# Substitutions in a nanobody modelled against a TonB C-terminal domain-containing protein

## The starting design

The starting design is a nanobody (VHH) that sits along an exposed strand and the neighbouring helix of its target, a TonB C-terminal domain-containing protein from Bacteria candidate phyla. All structures and outcomes here are computed rather than measured, so real binding may differ.

Target sequence: MLAPSAGAGVTAAGPGGGDGGVPAEFGPYLAGFRQRIQESLTYPLAARRRGLGGIVQLEVELLPSGKVASVVVRGSSSHAVLDQAALDTVTRLQPAPFPPGVPPRPLKVRVPIVFELK

Starting nanobody: DVQLVESGGGLVQPGGSLRLSCAASGFTVSTYDMGWFRQAPGKEREFIGAILGIGGIKYYAISERGRFTISRDNSKNTLYLQMNSLRPEDTAVYYCAARPASPRPGIFPDQYDYWGQGTLVTVSS

A model of the two together, with the target as the first chain:
């Protein structure tokens, strides 16, 4: 997040963790995961100039190595440029391995990404 | 001399499954981003999903609860689209698309350089 003028971020308002099979022991890991997305997220200039905002609902599949295996756009922001930006951010994340003591299996996490003009 | 040839389309009943194939020649599938689009009559081409050449990350624009899955077989130089629980709304011409590997996902048709001829999928009783 280079400048806060456009207000792009990952919100806790969505069903971001623990819901539908995400084990509670992943809580701190997922908080870190969302923070890394937040830090990398950029409001596309083209969308900002056009006054576009919205929410991209992503479902991200993480491997125990922390690598992103797949990403599904479960809900479009109604603006493909914002959907593209959300995908760009998640597909470029550096892996962070799962902590010890969690199951070594793929994890699906829902990540709401919010683009707001202020 | 890049070519993409889709196959596996046809008529299927609602609730059925189909596996589409996209045989690639003139490049190695693991060095290209490859994806699937579809075009229903009277509509623009709609992005379905793709796999990045670098890293093999798959991404999907809309996946109705995992009904569609993309995979590739590097030994056969082929991309696949597995479609399950098909519905009449899935009736369309399905296209395979490719571009040289990029670190950024592409969801727009103009981001892809090469296209197959399409294969028709009809979902009807």
């Amino acid at each position: 997040m280079l400048a806060p003028s456009a207000g792009a971020g990952v919100t806790a308002a969505g069903p971001g963790g623990g819901d539908g099979g995400v084990p509670a022991e992943f809580g701190p890991y997922l908080a870190g995961f969302r923070q890394r997305i937040q830090e990398s997220l950029t409001y596309p200039l083209a969308a900002r100039r056009r006054g576009l905002g919205g929410i991209v609902q992503l479902e991200v599949e993480l491997l125990p190595s922390g690598k992103v295996a797949s990403v599904v756009v479960r809900g479009s922001s109604s603006h493909a440029v914002l959907d593209q930006a959300a995908l760009d951010t998640v597909t470029r994340l550096q892996p962070a391995p799962f902590p010890p003591g969690v199951p070594p299996r793929p994890l699906k996490v829902r990540v709401p990404i919010v683009f707001e003009l202020k | 001399d890049v070519q993409l040839v889709e196959s596996g389309g046809g008529l299927v009943q609602p609730g059925g499954s189909l596996r589409l194939s996209c045989a690639a020649s003139g490049f190695t599938v693991s060095t290209y981003d490859m994806g699937w689009f579809r075009q229903a009559p009277g509509k623009e081409r709609e992005f379905i999903g793709a796999i990045l050449g670098i890293g093999g990350i798959k991404y999907y624009a809309i996946s109705e609860r995992g009904r569609f899955t993309i995979s590739r077989d590097n030994s056969k130089n082929t991309l696949y689209l597995q479609m399950n629980s098909l519905r009449p709304e899935d009736t369309a011409v399905y296209y395979c698309a490719a571009r040289p590997a990029s670190p950024r996902p592409g969801i727009f048709p103009d981001q892809y350089d090469y296209w197959g001829q399409g294969t028709l999928v009809t979902v009807s009783s």

Residues are numbered sequentially along each chain, not by an antibody scheme. Binder K58 in CDR2 and Y60 in the framework pair backbone to backbone with the target strand at A69, V71 and V73. Beside them, binder I57 rests against target V68 and T91, and binder Y59 against target L87.

CDR3 covers the helix. Its R104 forms a salt bridge with target D88, its P105 lies over target L87, D88 and T91, and its I107 and F108 reach target A80. Each mutant is built on the running best, initially this design, and compared with it.

## The helix face and its far end

R104L, in CDR3, is a poorer predicted binder than the starting design. Leucine still touches target D88 but cannot form the salt bridge. Removing a positive charge near target R92 and gaining a contact between binder Y59 and target V71 apparently do not make up for that loss, and R104 stays.

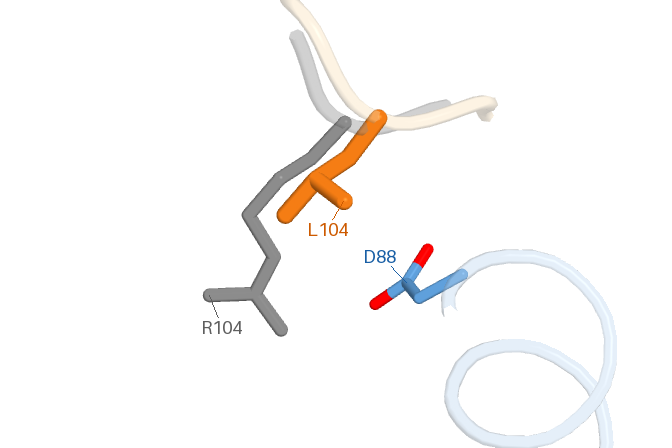
R104L beside target D88, with the old side chain in gray, the new one in orange and the target in blue. Here and below, any dashes link polar atoms that lie close in one sampled model; the discussion ignores those that don't recur across predictions.

G55R, in CDR2, outperforms the starting design in silico and becomes the running best. The glycine backbone hydrogen-bonds to target K67, whereas arginine reaches the backbone of target T91 and L93, where the helix ends. Exposed carbonyls at a helix end are natural partners for a long, positive hydrogen-bond donor, which may explain the gain. Elsewhere, binder I62 extends the pairing at target V73 and binder Y59 meets target V71, while binder I107 eases away from target Q84.

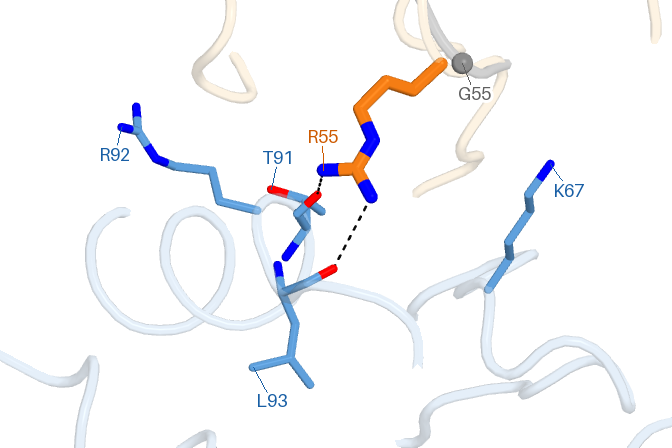
G55R with target K67, T91, R92 and L93.

L52Y+F108K underperforms the running best by a wide margin in silico, and neither substitution is kept. Beforehand, L52 in CDR2 touches target T91 and F108 in CDR3 touches target A80. Afterwards, the nanobody has no reliable placement on the target. Tyrosine may crowd the helix, or lysine may suit a nonpolar contact badly, but the two effects cannot be separated.

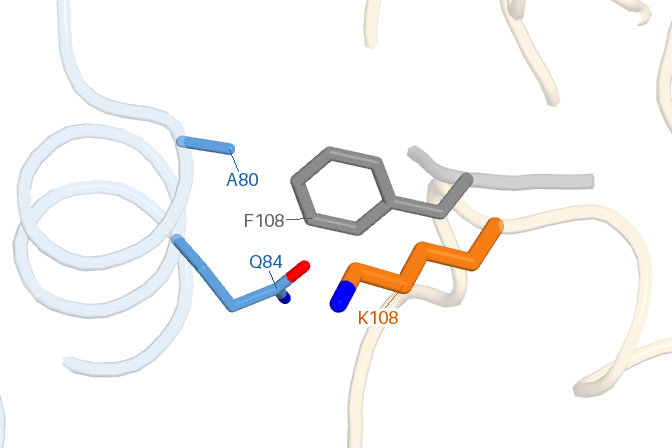
F108K with target A80 and Q84.

## CDR3 along the helix

P105L gives a much poorer predicted binder. Proline fits against target L87, D88 and T91 while its backbone hydrogen-bonds to target Q84. Leucine keeps most of this and adds a backbone hydrogen bond to D88, but loses T91, and binder Y59 parts from target V71. The compact proline ring probably both fits the helix surface and holds the loop in shape.

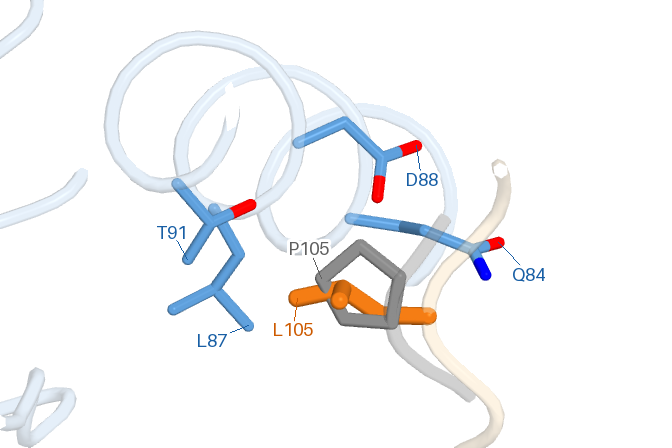
P105L with target Q84, L87, D88 and T91.

A101P performs on a par with the running best in silico and is not carried forward. Neither residue makes lasting contact with the target, so this part of CDR3 seems to accept a stiffer backbone without benefiting from it.

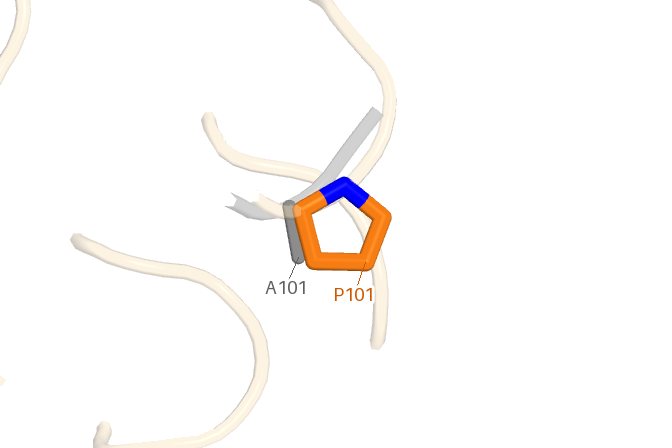
A101P, with no target residue close enough to be drawn.

R104L, now made alongside R55, is a far poorer predicted binder than the running best. Leucine again stays against target D88 and forfeits the salt bridge. A loss in both backgrounds suggests that a hydrocarbon side chain is an inadequate partner for this carboxylate.

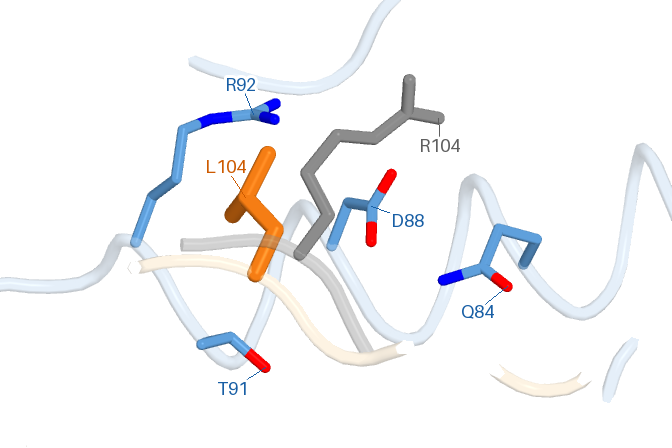
R104L with target Q84, D88, T91 and R92.

With I107S, the design greatly underperforms in silico. Isoleucine only grazes target Q84 and L87, and serine gains a hydrogen bond to Q84. However, binder I62 loses its backbone pairing and packing with target V73, and binder Y59 loses target V71. The hydrophobic bulk at 107 may therefore help seat the nanobody in a way that a small polar residue cannot.

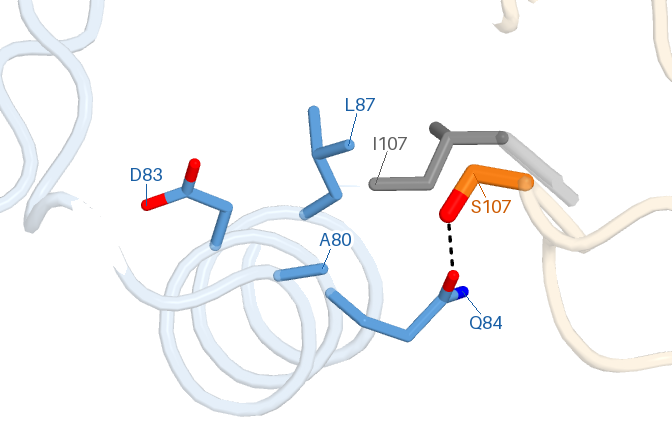
I107S with target A80, D83, Q84 and L87.

R104N yields a poorer predicted binder, so arginine is retained. Asparagine touches target D88 without the salt bridge, and the contact between binder Y59 and target V71 disappears. Taken with the leucine mutants, this suggests that polarity alone does not replace the charge and reach of arginine.

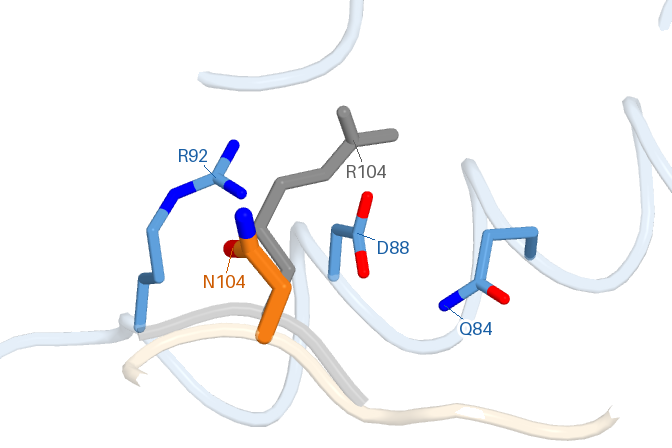
R104N with target Q84, D88 and R92.

F108A is a better predicted binder and joins G55R in the running best. Phenylalanine leans on target A80, while alanine has no persistent partner on the target. The contacts do not explain the improvement, but the aromatic ring is evidently dispensable in the model. Its removal alone is thus unlikely to account for the L52Y+F108K result.

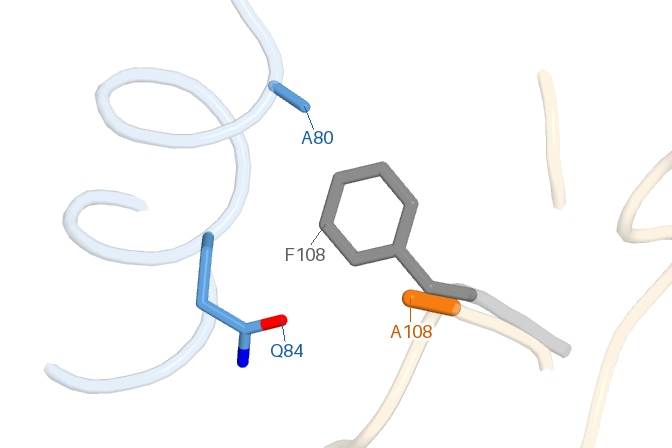
F108A with target A80 and Q84.

I107E severely underperforms this new running best in silico. Isoleucine makes light contact with target A80, Q84 and L87, whereas the glutamate mutant cannot be placed on the target with confidence. A carboxylate is probably costly beside this partly nonpolar stretch of helix, in keeping with the serine result.

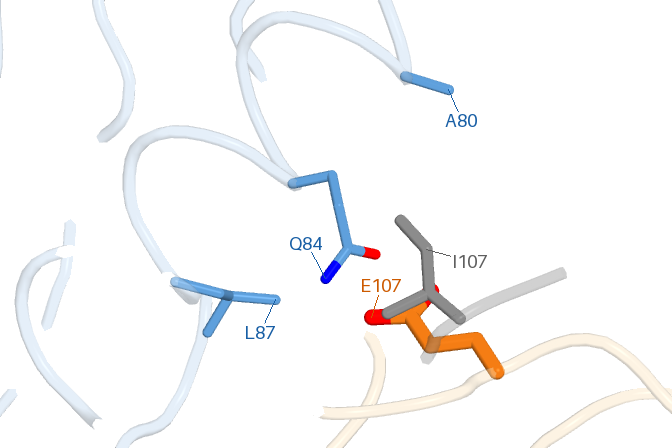
I107E with target A80, Q84 and L87.

P105A makes the nanobody a poorer predicted binder. Alanine preserves the backbone hydrogen bond to target Q84 and the contact with target L87, but no longer packs against target D88 or T91. New hydrogen bonds, from its backbone to D88 and from the backbone of binder P103 to target R92, do not compensate. Both alanine and leucine lose T91, which points to the shape of proline as the useful feature.

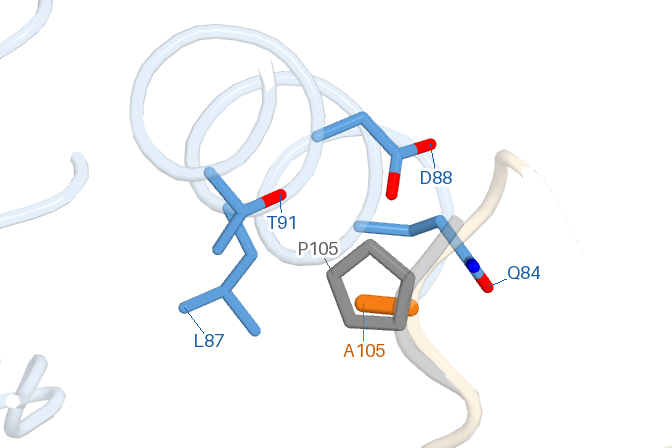
P105A with target Q84, L87, D88 and T91.

## CDR2 and the surface between strand and helix

R55E underperforms the running best in silico. The binder backbone still hydrogen-bonds to target K67, but the side-chain bond to the backbone of target T91 is gone, as is the contact of binder Y59 with target V71. Like glycine, glutamate has no side-chain donor to offer a carbonyl, supporting the idea that arginine helps by engaging the helix end.

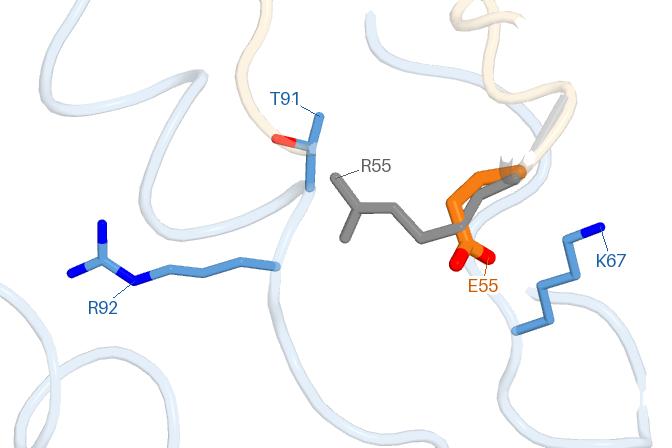
R55E with target K67, T91 and R92.

K58F+A101G is a better predicted binder, and both substitutions enter the running best. Phenylalanine keeps the backbone pairing with target A69 and V71 but drops the lysine's contact with target S70. Binder position 101 still has no stable target contact. Binder Y59 also loses target V71, and binder I62 loses target R74, so the contacts offer no clear reason for the gain. Phenylalanine may favor the strand conformation, or glycine may relax CDR3, but neither can be credited alone.

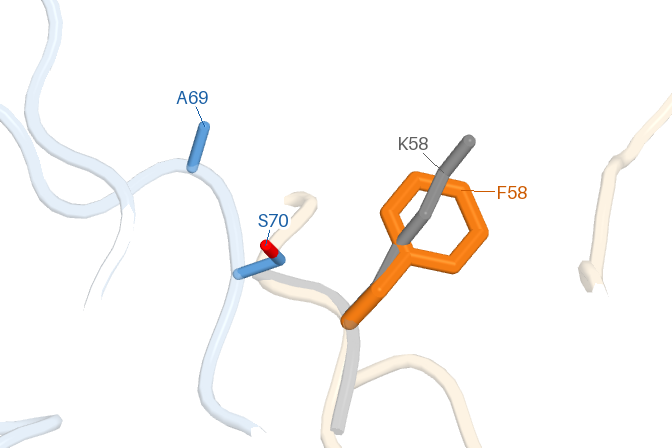
K58F with target A69 and S70.

I107L roughly matches the running best in silico, and isoleucine remains. The contact shifts from target Q84 with isoleucine to target L87 with leucine. Set against serine and glutamate, this suggests that an aliphatic side chain of this size matters more than exactly which helix residue it touches.

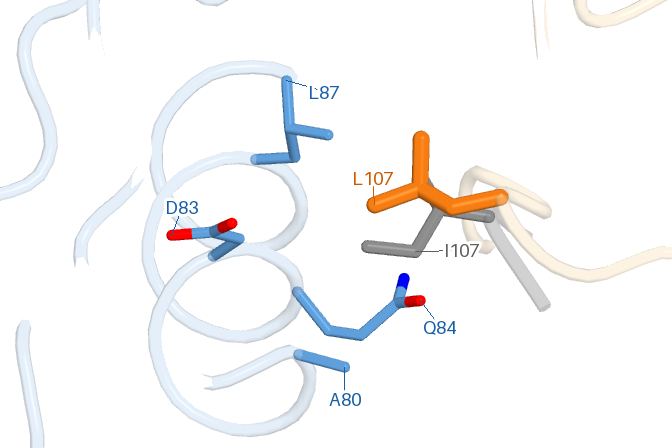
I107L with target A80, D83, Q84 and L87.

Y59S, in CDR2, produces a much poorer predicted binder and is not kept. Tyrosine reaches target L87 on the helix, while serine merely brushes target V71 on the strand. Neighbouring binder F58 also loses its backbone hydrogen bond with target A69. The large ring likely fills the space between strand and helix and steadies the adjacent pairing.

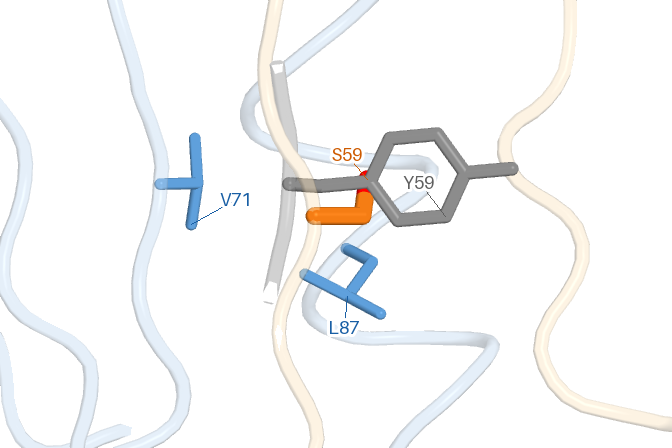
Y59S with target V71 and L87.

## The whole interface

The best design overall is G55R+K58F+A101G+F108A. It is a far better predicted binder than the starting design, and its interface is modelled with confidence.

Final nanobody: DVQLVESGGGLVQPGGSLRLSCAASGFTVSTYDMGWFRQAPGKEREFIGAILGIRGIFYYAISERGRFTISRDNSKNTLYLQMNSLRPEDTAVYYCAARPGSPRPGIAPDQYDYWGQGTLVTVSS

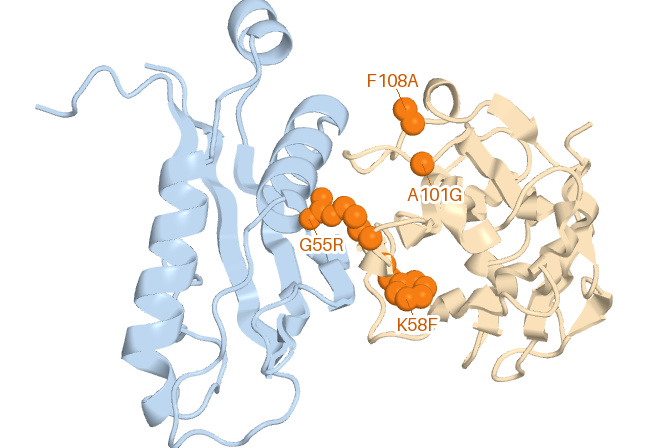
The final complex, with the target in pale blue, the binder in pale orange and the side chains that differ from the start as orange spheres.

The predictions favor a binder that pairs with the target strand while covering the helix beside it. Binder F58 and Y60 supply the backbone pairing to target A69, V71 and V73, which either lysine or phenylalanine at 58 can support. Large side chains accompany it, with binder I57 against target V68 and T91 and the aromatic binder Y59 against target L87. At binder position 55, arginine is preferred to glycine or glutamate, probably because it can donate a hydrogen bond to the end of the helix.

In CDR3, the predictions favor proline at 105, isoleucine or leucine at 107, and arginine at 104 beside target D88, although the final model shows that pair in contact without the earlier salt bridge. Alanine is preferred to phenylalanine at 108, and position 101 appears tolerant. The changes to avoid are removing the charge at 104, replacing the proline at 105, placing a small polar or acidic residue at 107, and cutting back the ring at 59. In these models, an added hydrogen bond at 105 or 107 does not make up for a lost nonpolar fit.